Q: The target is 50S ribosomal protein L25: MSEIKITAEPRTDFGKGYARRIRAVGDIPAVIYGNGKEPKHVTLPGHETTLAVRNKDVVLVIEVDGEQFKTRVQDIQRHPIRPELQHIDLLFVD

The starting minibinder is: GGEEEELEELFDEYIARTAANAQMTLAMAERAGDDKAAKRRIYEAFDRNQRETRRMYRAAQQQ

Backbone model:
């Protein structure tokens, strides 16, 4: 299917205050896991990612720290009242 | 008001649980050293724990 490359930043702080700060600047915290691989915790660019995941079958090629990981969307956590994406669970795809 | 704050607290708990899973997984993997089979089981446990975390969040979100 279509593949969309997204450049992400590694996350170094996992607390709820940090996640709120990421969202305050319009970005989206995310975790990539599955297939028995080491989980990756990243910050995704908010606008670009929101457009990309309109098709939930999209393959996201996440670039972080010079490495690329193919992923698919497992779940999207949306604010129950506001339209913003709050967090994304991604699964590794080989 | 109060409903919005309650829903944001549920989401904050989701983030905190995901972070706890991440920190535990990193510590366990570090202690496993070069044991690839142990690391794979540790990462598979993260997979299960994260799926459970998501399930709990979705259940708590329902009215």
């Amino acid at each position: 299917m279509s593949e969309i490359k997204i450049t992400a930043e590694p996350r170094t702080d996992f607390g709820k205050g940090y996640a709120r700060r990421i969202r305050a600047v319009g970005d989206i915290p995310a975790v990539i896991y599955g297939n028995g691989k080491e989980p990756k915790h990243v910050t995704l660019p908010g606008h670009e990612t929101t457009l990309a995941v309109r098709n939930k079958d999209v393959v996201l090629v996440i670039e972080v720290d010079g490495e690329q990981f193919k992923t698919r969307v497992q779940d999207i956590q949306r604010h129950p009242i506001r339209p913003e994406l709050q967090h994304i669970d991604l699964l590794f795809v080989d | 008001g109060g409903e919005e704050e309650e829903l944001e607290e549920l989401f904050d708990e989701y983030i905190a649980r995901t972070a706890a899973n991440a920190q535990m997984t990193l510590a366990m993997a570090e202690r496993a050293g070069d044991d690839k089979a142990a690391k794979r089981r540790i990462y598979e446990a993260f997979d299960r724990n994260q799926r459970e975390t998501r399930r709990m969040y979705r259940a708590a979100q329902q009215q």

A: All structures and outcomes here are predictions, as none of these binders has been made or tested.

Q: What happens with threonine in place of the binder's Tyr14 and histidine in place of Gln61?

A: This mutant ranks far lower than the start, which remains the parent sequence. Tyr14 lies against the target's Gln77 and His87 and hydrogen-bonds to Gln77 and Asp89, while the short threonine holds none of them. Position 61 makes no lasting contact either way, so losing tyrosine is the likelier cause.

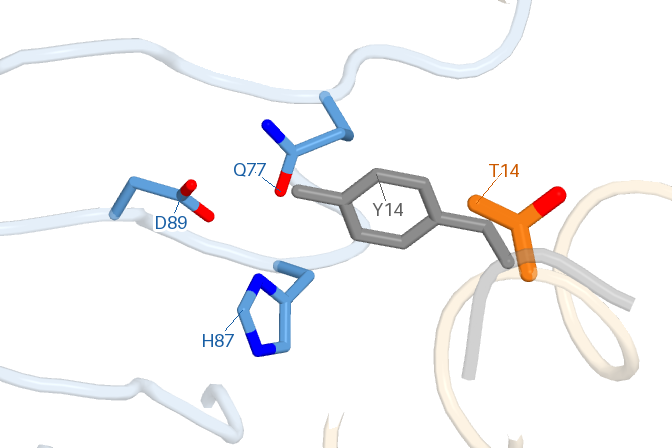
Threonine in place of Tyr14, old side chain gray and new orange, with target Gln77, His87 and Asp89 in blue. Here and below, any dashes link polar atoms that lie close in one sampled model; only those that persist from model to model count as bonds in the text.

Q: How about lysine in place of Glu4, glycine in place of Ala19 and leucine in place of Arg58?

A: The ranking hardly moves, and the parent sequence stays. Glu4 and Arg58 take with them their salt bridges to target Arg82 and Asp75, suggesting that neither pairing is essential.

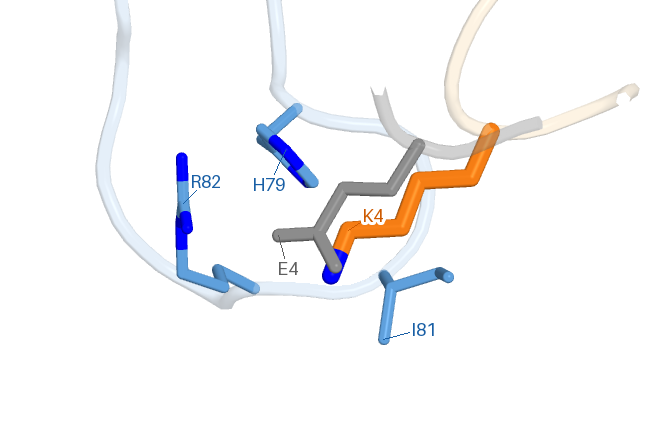
Lysine in place of Glu4, with target His79, Ile81 and Arg82.

Q: And valine in place of Asp12, methionine in place of Tyr43 and tryptophan in place of Glu44?

A: That mutant ranks lower and is dropped. Valine cannot keep Asp12's salt bridge to target Arg20, and methionine follows the target's Gly36 loop without reaching Pro39 as tyrosine does. Tryptophan's added packing on that loop apparently fails to compensate.

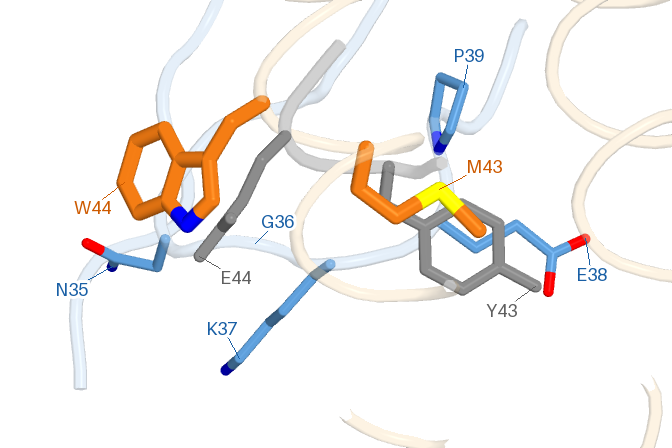
Methionine and tryptophan in place of Tyr43 and Glu44, with target Asn35 through Pro39.

Q: What about valine in place of Ile15 and methionine in place of Ala22?

A: The pair ranks higher and enters the parent sequence. Alanine touches only the target's His41, whereas the longer methionine also covers Pro39 and Lys40. Valine trades target Lys16 for Tyr18 and Pro29. Better nonpolar packing from either swap could explain the gain.

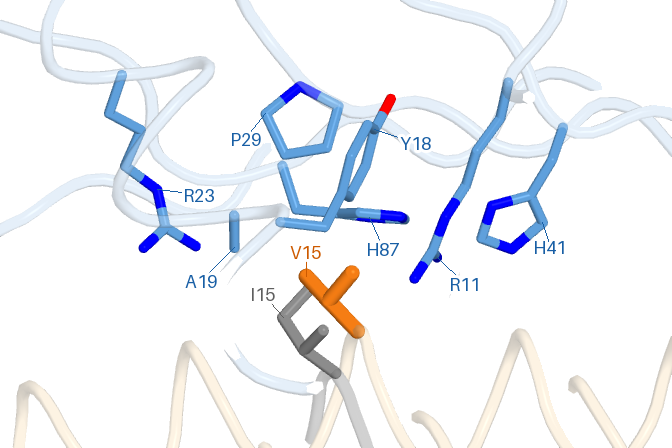
Valine in place of Ile15, with target Tyr18, Ala19, Pro29 and His87.

Q: What comes of leucine in place of Tyr14 and isoleucine in place of Leu26?

A: The mutant ranks lower, so neither is kept. Leucine preserves packing against target Gln77 and His87 but lacks the ring and the hydrogen bond to Asp89. Isoleucine only grazes target Glu38, where Leu26 rests, and may share the blame.

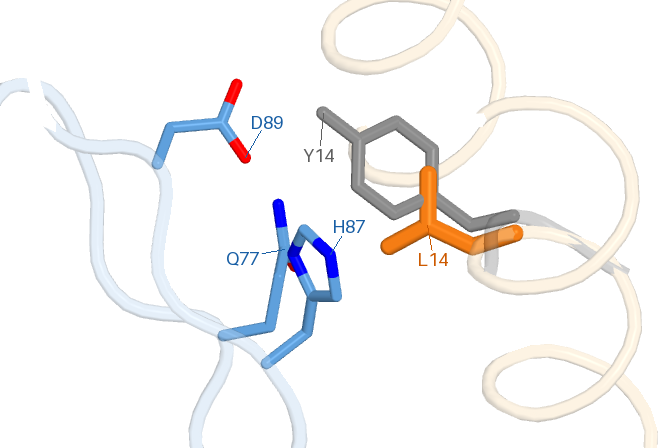
Leucine in place of Tyr14, with target Gln77, His87 and Asp89.

Q: Suppose the binder has arginine in place of Phe46, isoleucine in place of Gln50 and tyrosine in place of Gln61?

A: It ranks far lower and is discarded. No reliable bound arrangement emerges, so the new contacts are unknown. In the parent sequence, Phe46 covers the target's hydrophobic Val31, Tyr33 and Pro39, probably a poor setting for a charge. The swaps also remove glutamines that hydrogen-bond to target Asp89 and Gln77.

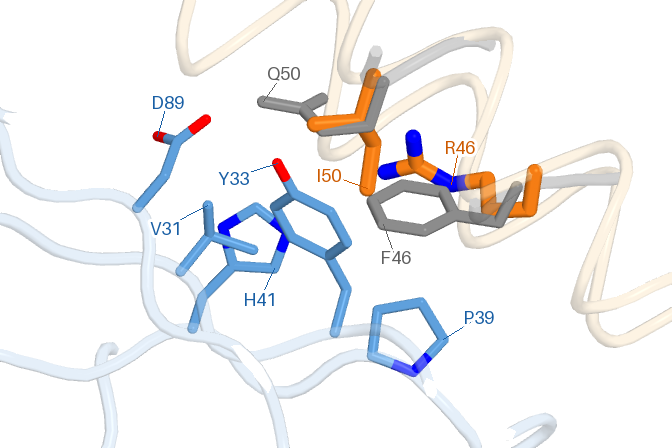
Arginine and isoleucine in place of Phe46 and Gln50, with target Val31, Tyr33, Pro39 and Asp89.

Q: How do alanine in place of Thr25, lysine in place of Arg51 and tyrosine in place of Arg58 fare?

A: Together they rank far lower and are left behind. Thr25's packing on target Pro39 and Arg58's salt bridge to Asp75 may be missed, though an earlier mutant tolerates leucine at 58. This binder's placement is too uncertain for contacts to settle the cause.

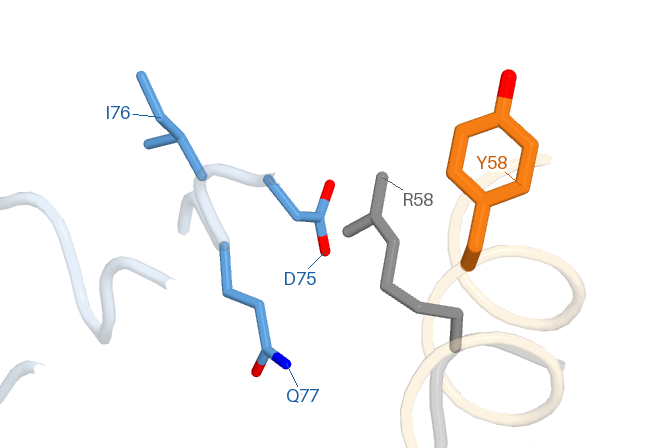
Tyrosine in place of Arg58, overlaid on the parent's pose, with target Asp75, Ile76 and Gln77.

Q: What of phenylalanine in place of Leu7, isoleucine in place of Met22 and glutamate in place of Gln50?

A: This mutant also ranks far lower, leaving the parent sequence unchanged. Gln50 hydrogen-bonds to target Asp89, whereas glutamate puts a negative charge beside that acid, probably repelling it. Isoleucine also loses target Lys40, while phenylalanine keeps leucine's contact with Pro80.

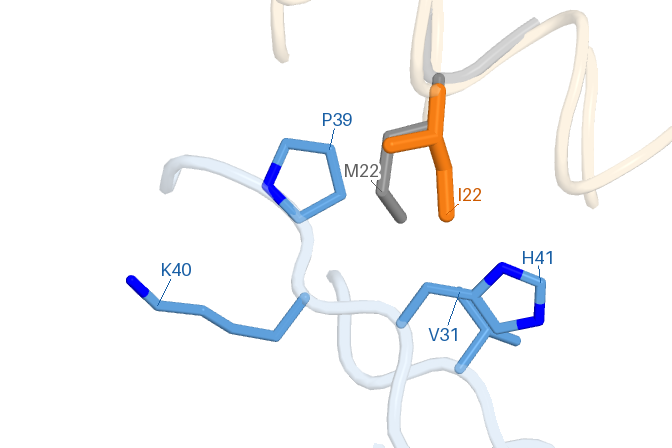
Isoleucine in place of Met22, with target Val31, Pro39, Lys40 and His41.

Q: And arginine in place of Glu3, glutamate in place of Leu7 and methionine in place of Phe11?

A: These rank higher, and all carry forward. Glu7 still lies against target Pro80 and adds a hydrogen bond to Gln86, which leucine cannot make. Flexible Met11 fits against target Gln77, Gln86 and His87, while Arg3 has no stable partner. Positions 7 and 11 seem the likelier contributors, though neither is isolated.

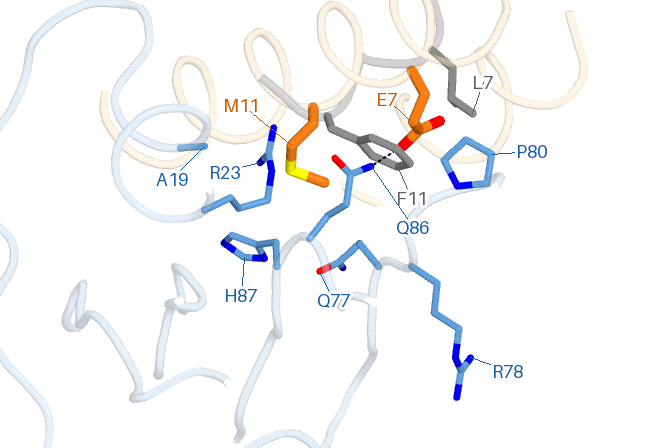
Glutamate and methionine in place of Leu7 and Phe11, with target Gln77, Pro80, Gln86 and His87.

Q: What follows from glutamate in place of Tyr43 and glycine in place of Arg54?

A: The result ranks far lower and is set aside. Glutamate hydrogen-bonds to the target's backbone at Asn35 and Gly36 but gives up tyrosine's broad cover of that loop. Glycine loses Arg54's contacts with target Tyr33, Asp75 and Asp89, and may loosen the binder's second helix.

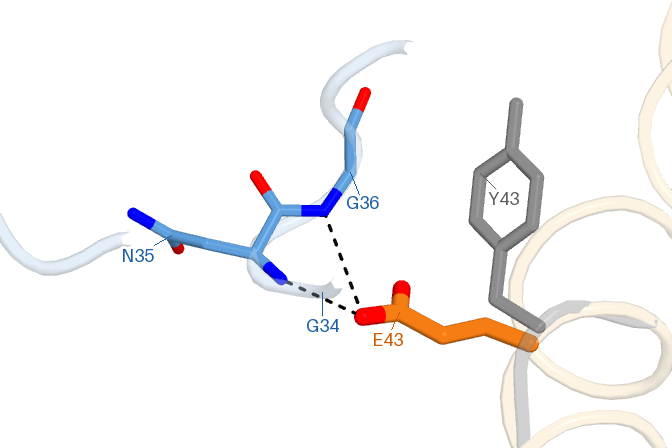
Glutamate in place of Tyr43, the old binder overlaid on the new pose, with target Gly34, Asn35 and Gly36.

Q: How about tryptophan in place of Glu9, asparagine in place of Val15 and tryptophan in place of Leu26?

A: It ranks lower than the parent sequence, which stands. Asparagine brings a polar amide against the target's nonpolar Ala19, plausibly a poorer match than valine. Position 26 shifts from target Glu38 to target Phe14, and Trp9 finds no lasting contact.

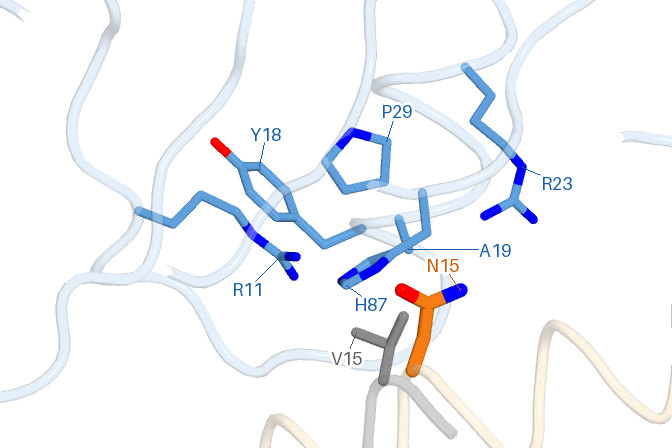
Asparagine in place of Val15, with target Tyr18, Ala19, Pro29 and His87.

Q: And valine in place of Arg3, glutamate in place of Asp12 and threonine in place of Arg54?

A: The mutant ranks about level and is not adopted. Salt bridges to target Arg20 and Asp89 disappear, but threonine still touches Asp75 and hydrogen-bonds to Asp89. Glu12 reaches the backbone of target Gly17 and Val3 meets Ile81, perhaps balancing the losses.

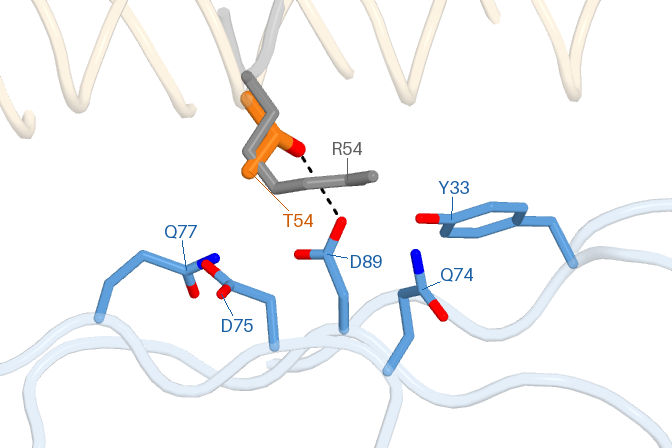
Threonine in place of Arg54, with target Tyr33, Asp75 and Asp89.

Q: What happens with phenylalanine in place of both Tyr14 and Ala19, plus proline in place of Asp47?

A: This mutant ranks higher and becomes the parent sequence. Phe19 reaches across the target's Arg11 and Phe14, where alanine offers little. The binder's Phe14 rests on target Gln77 and His87 without bonding to Asp89, so tyrosine's hydroxyl appears dispensable. Proline retains contact with target Tyr33. The added ring at 19 is a plausible cause, but the swaps come together.

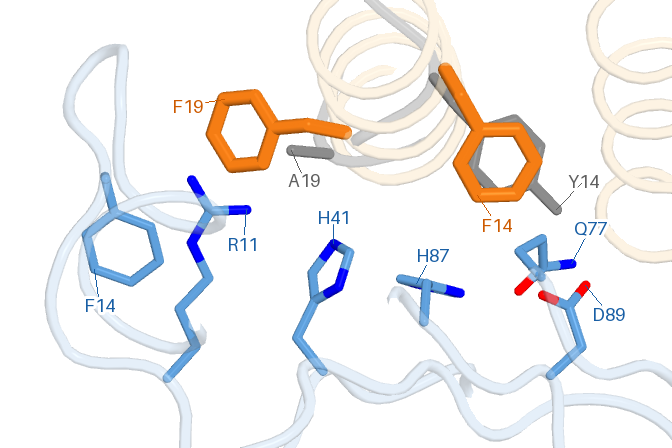
Phenylalanine in place of Tyr14 and Ala19, with target Arg11, Phe14, Gln77 and His87.

Q: What about aspartate in place of Glu7, methionine in place of the binder's Phe14 and glutamine in place of Arg54?

A: That combination ranks lower and is not kept. The shorter aspartate loses target His79 and the hydrogen bond to Gln86. Glutamine replaces salt bridges to target Asp75 and Asp89 with hydrogen bonds to Gln74 and Asp89. Methionine keeps the ring's partners, though perhaps with a poorer fit.

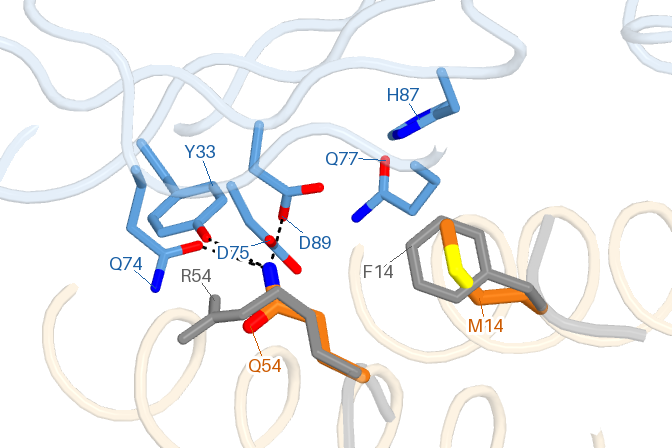
Methionine and glutamine in place of Phe14 and Arg54, with target Gln74, Asp75, His87 and Asp89.

Q: And lysine in place of Phe46 with isoleucine in place of Gln61?

A: The mutant ranks far lower, so the parent sequence holds. The binder sits differently, with lysine pairing with target Asp89 and isoleucine touching Pro80 and Ile81. Losing the ring over target Val31, Tyr33 and Pro39 probably removes an anchor.

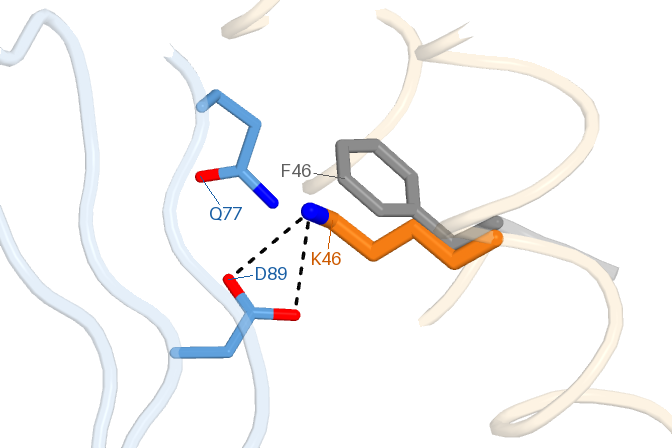
Lysine in place of Phe46, the old binder overlaid on the new pose, with target Gln77 and Asp89.

Q: How do asparagine in place of Phe19, phenylalanine in place of Met22 and methionine in place of Arg54 fare?

A: They rank much the same and are not carried forward. Asparagine only brushes the target's Arg11 and Phe14, but the new Phe22 reaches that same phenylalanine, possibly compensating. Methionine lies against target Asp75 and Asp89 without salt bridges, suggesting that charge at 54 is optional.

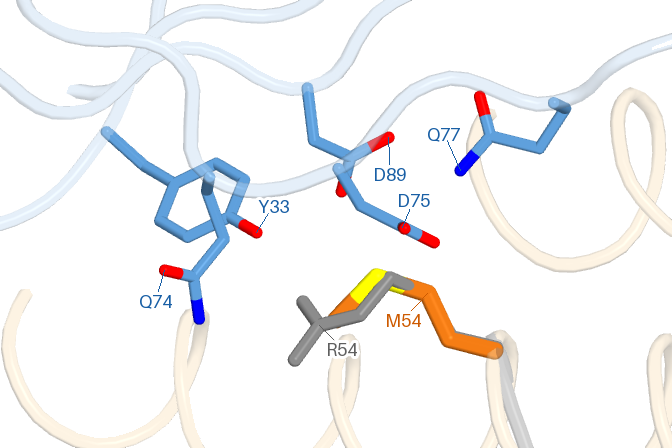
Methionine in place of Arg54, with target Tyr33, Asp75 and Asp89.

Q: Which design comes out best overall?

A: The one combining Arg3, Glu7, Met11, Phe14, Val15, Phe19, Met22 and Pro47, which ranks far higher than the start and has a confidently predicted interface: GGREEEEEELMDEFVARTFANMQMTLAMAERAGDDKAAKRRIYEAFPRNQRETRRMYRAAQQQ

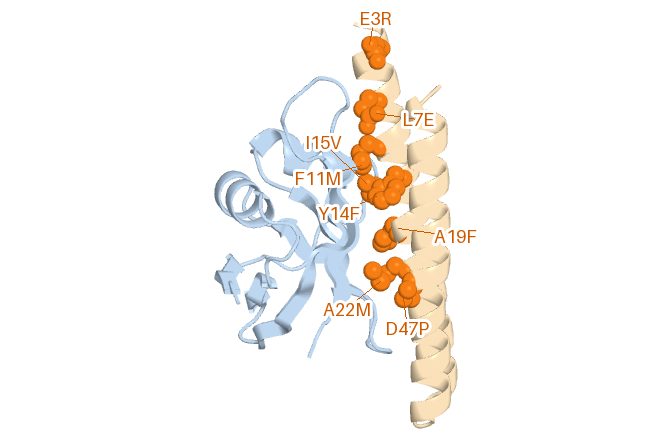
The final complex, target pale blue and binder pale orange, with side chains changed from the start as orange spheres.

Q: What does this target want from a binder?

A: The predictions favor aromatic rings at binder position 46 over target Val31, Tyr33 and Pro39, at 14 against Gln77 and His87, and at 43 along the Gly36 loop. On the first helix, they favor nonpolar side chains at 11 and 15, bulk at 19 and 22, and a glutamate at 7 that reaches target Gln86. Near target Asp89, they favor a neutral hydrogen-bonding residue at 50 and a side chain at 54 that maintains contact, charged or not.

Because the swaps come in groups, each preference is an inference. The choices to avoid appear to be a charge at 46, an acid at 43 or 50, a nonaromatic residue at 14, a polar one at 15 and glycine at 54.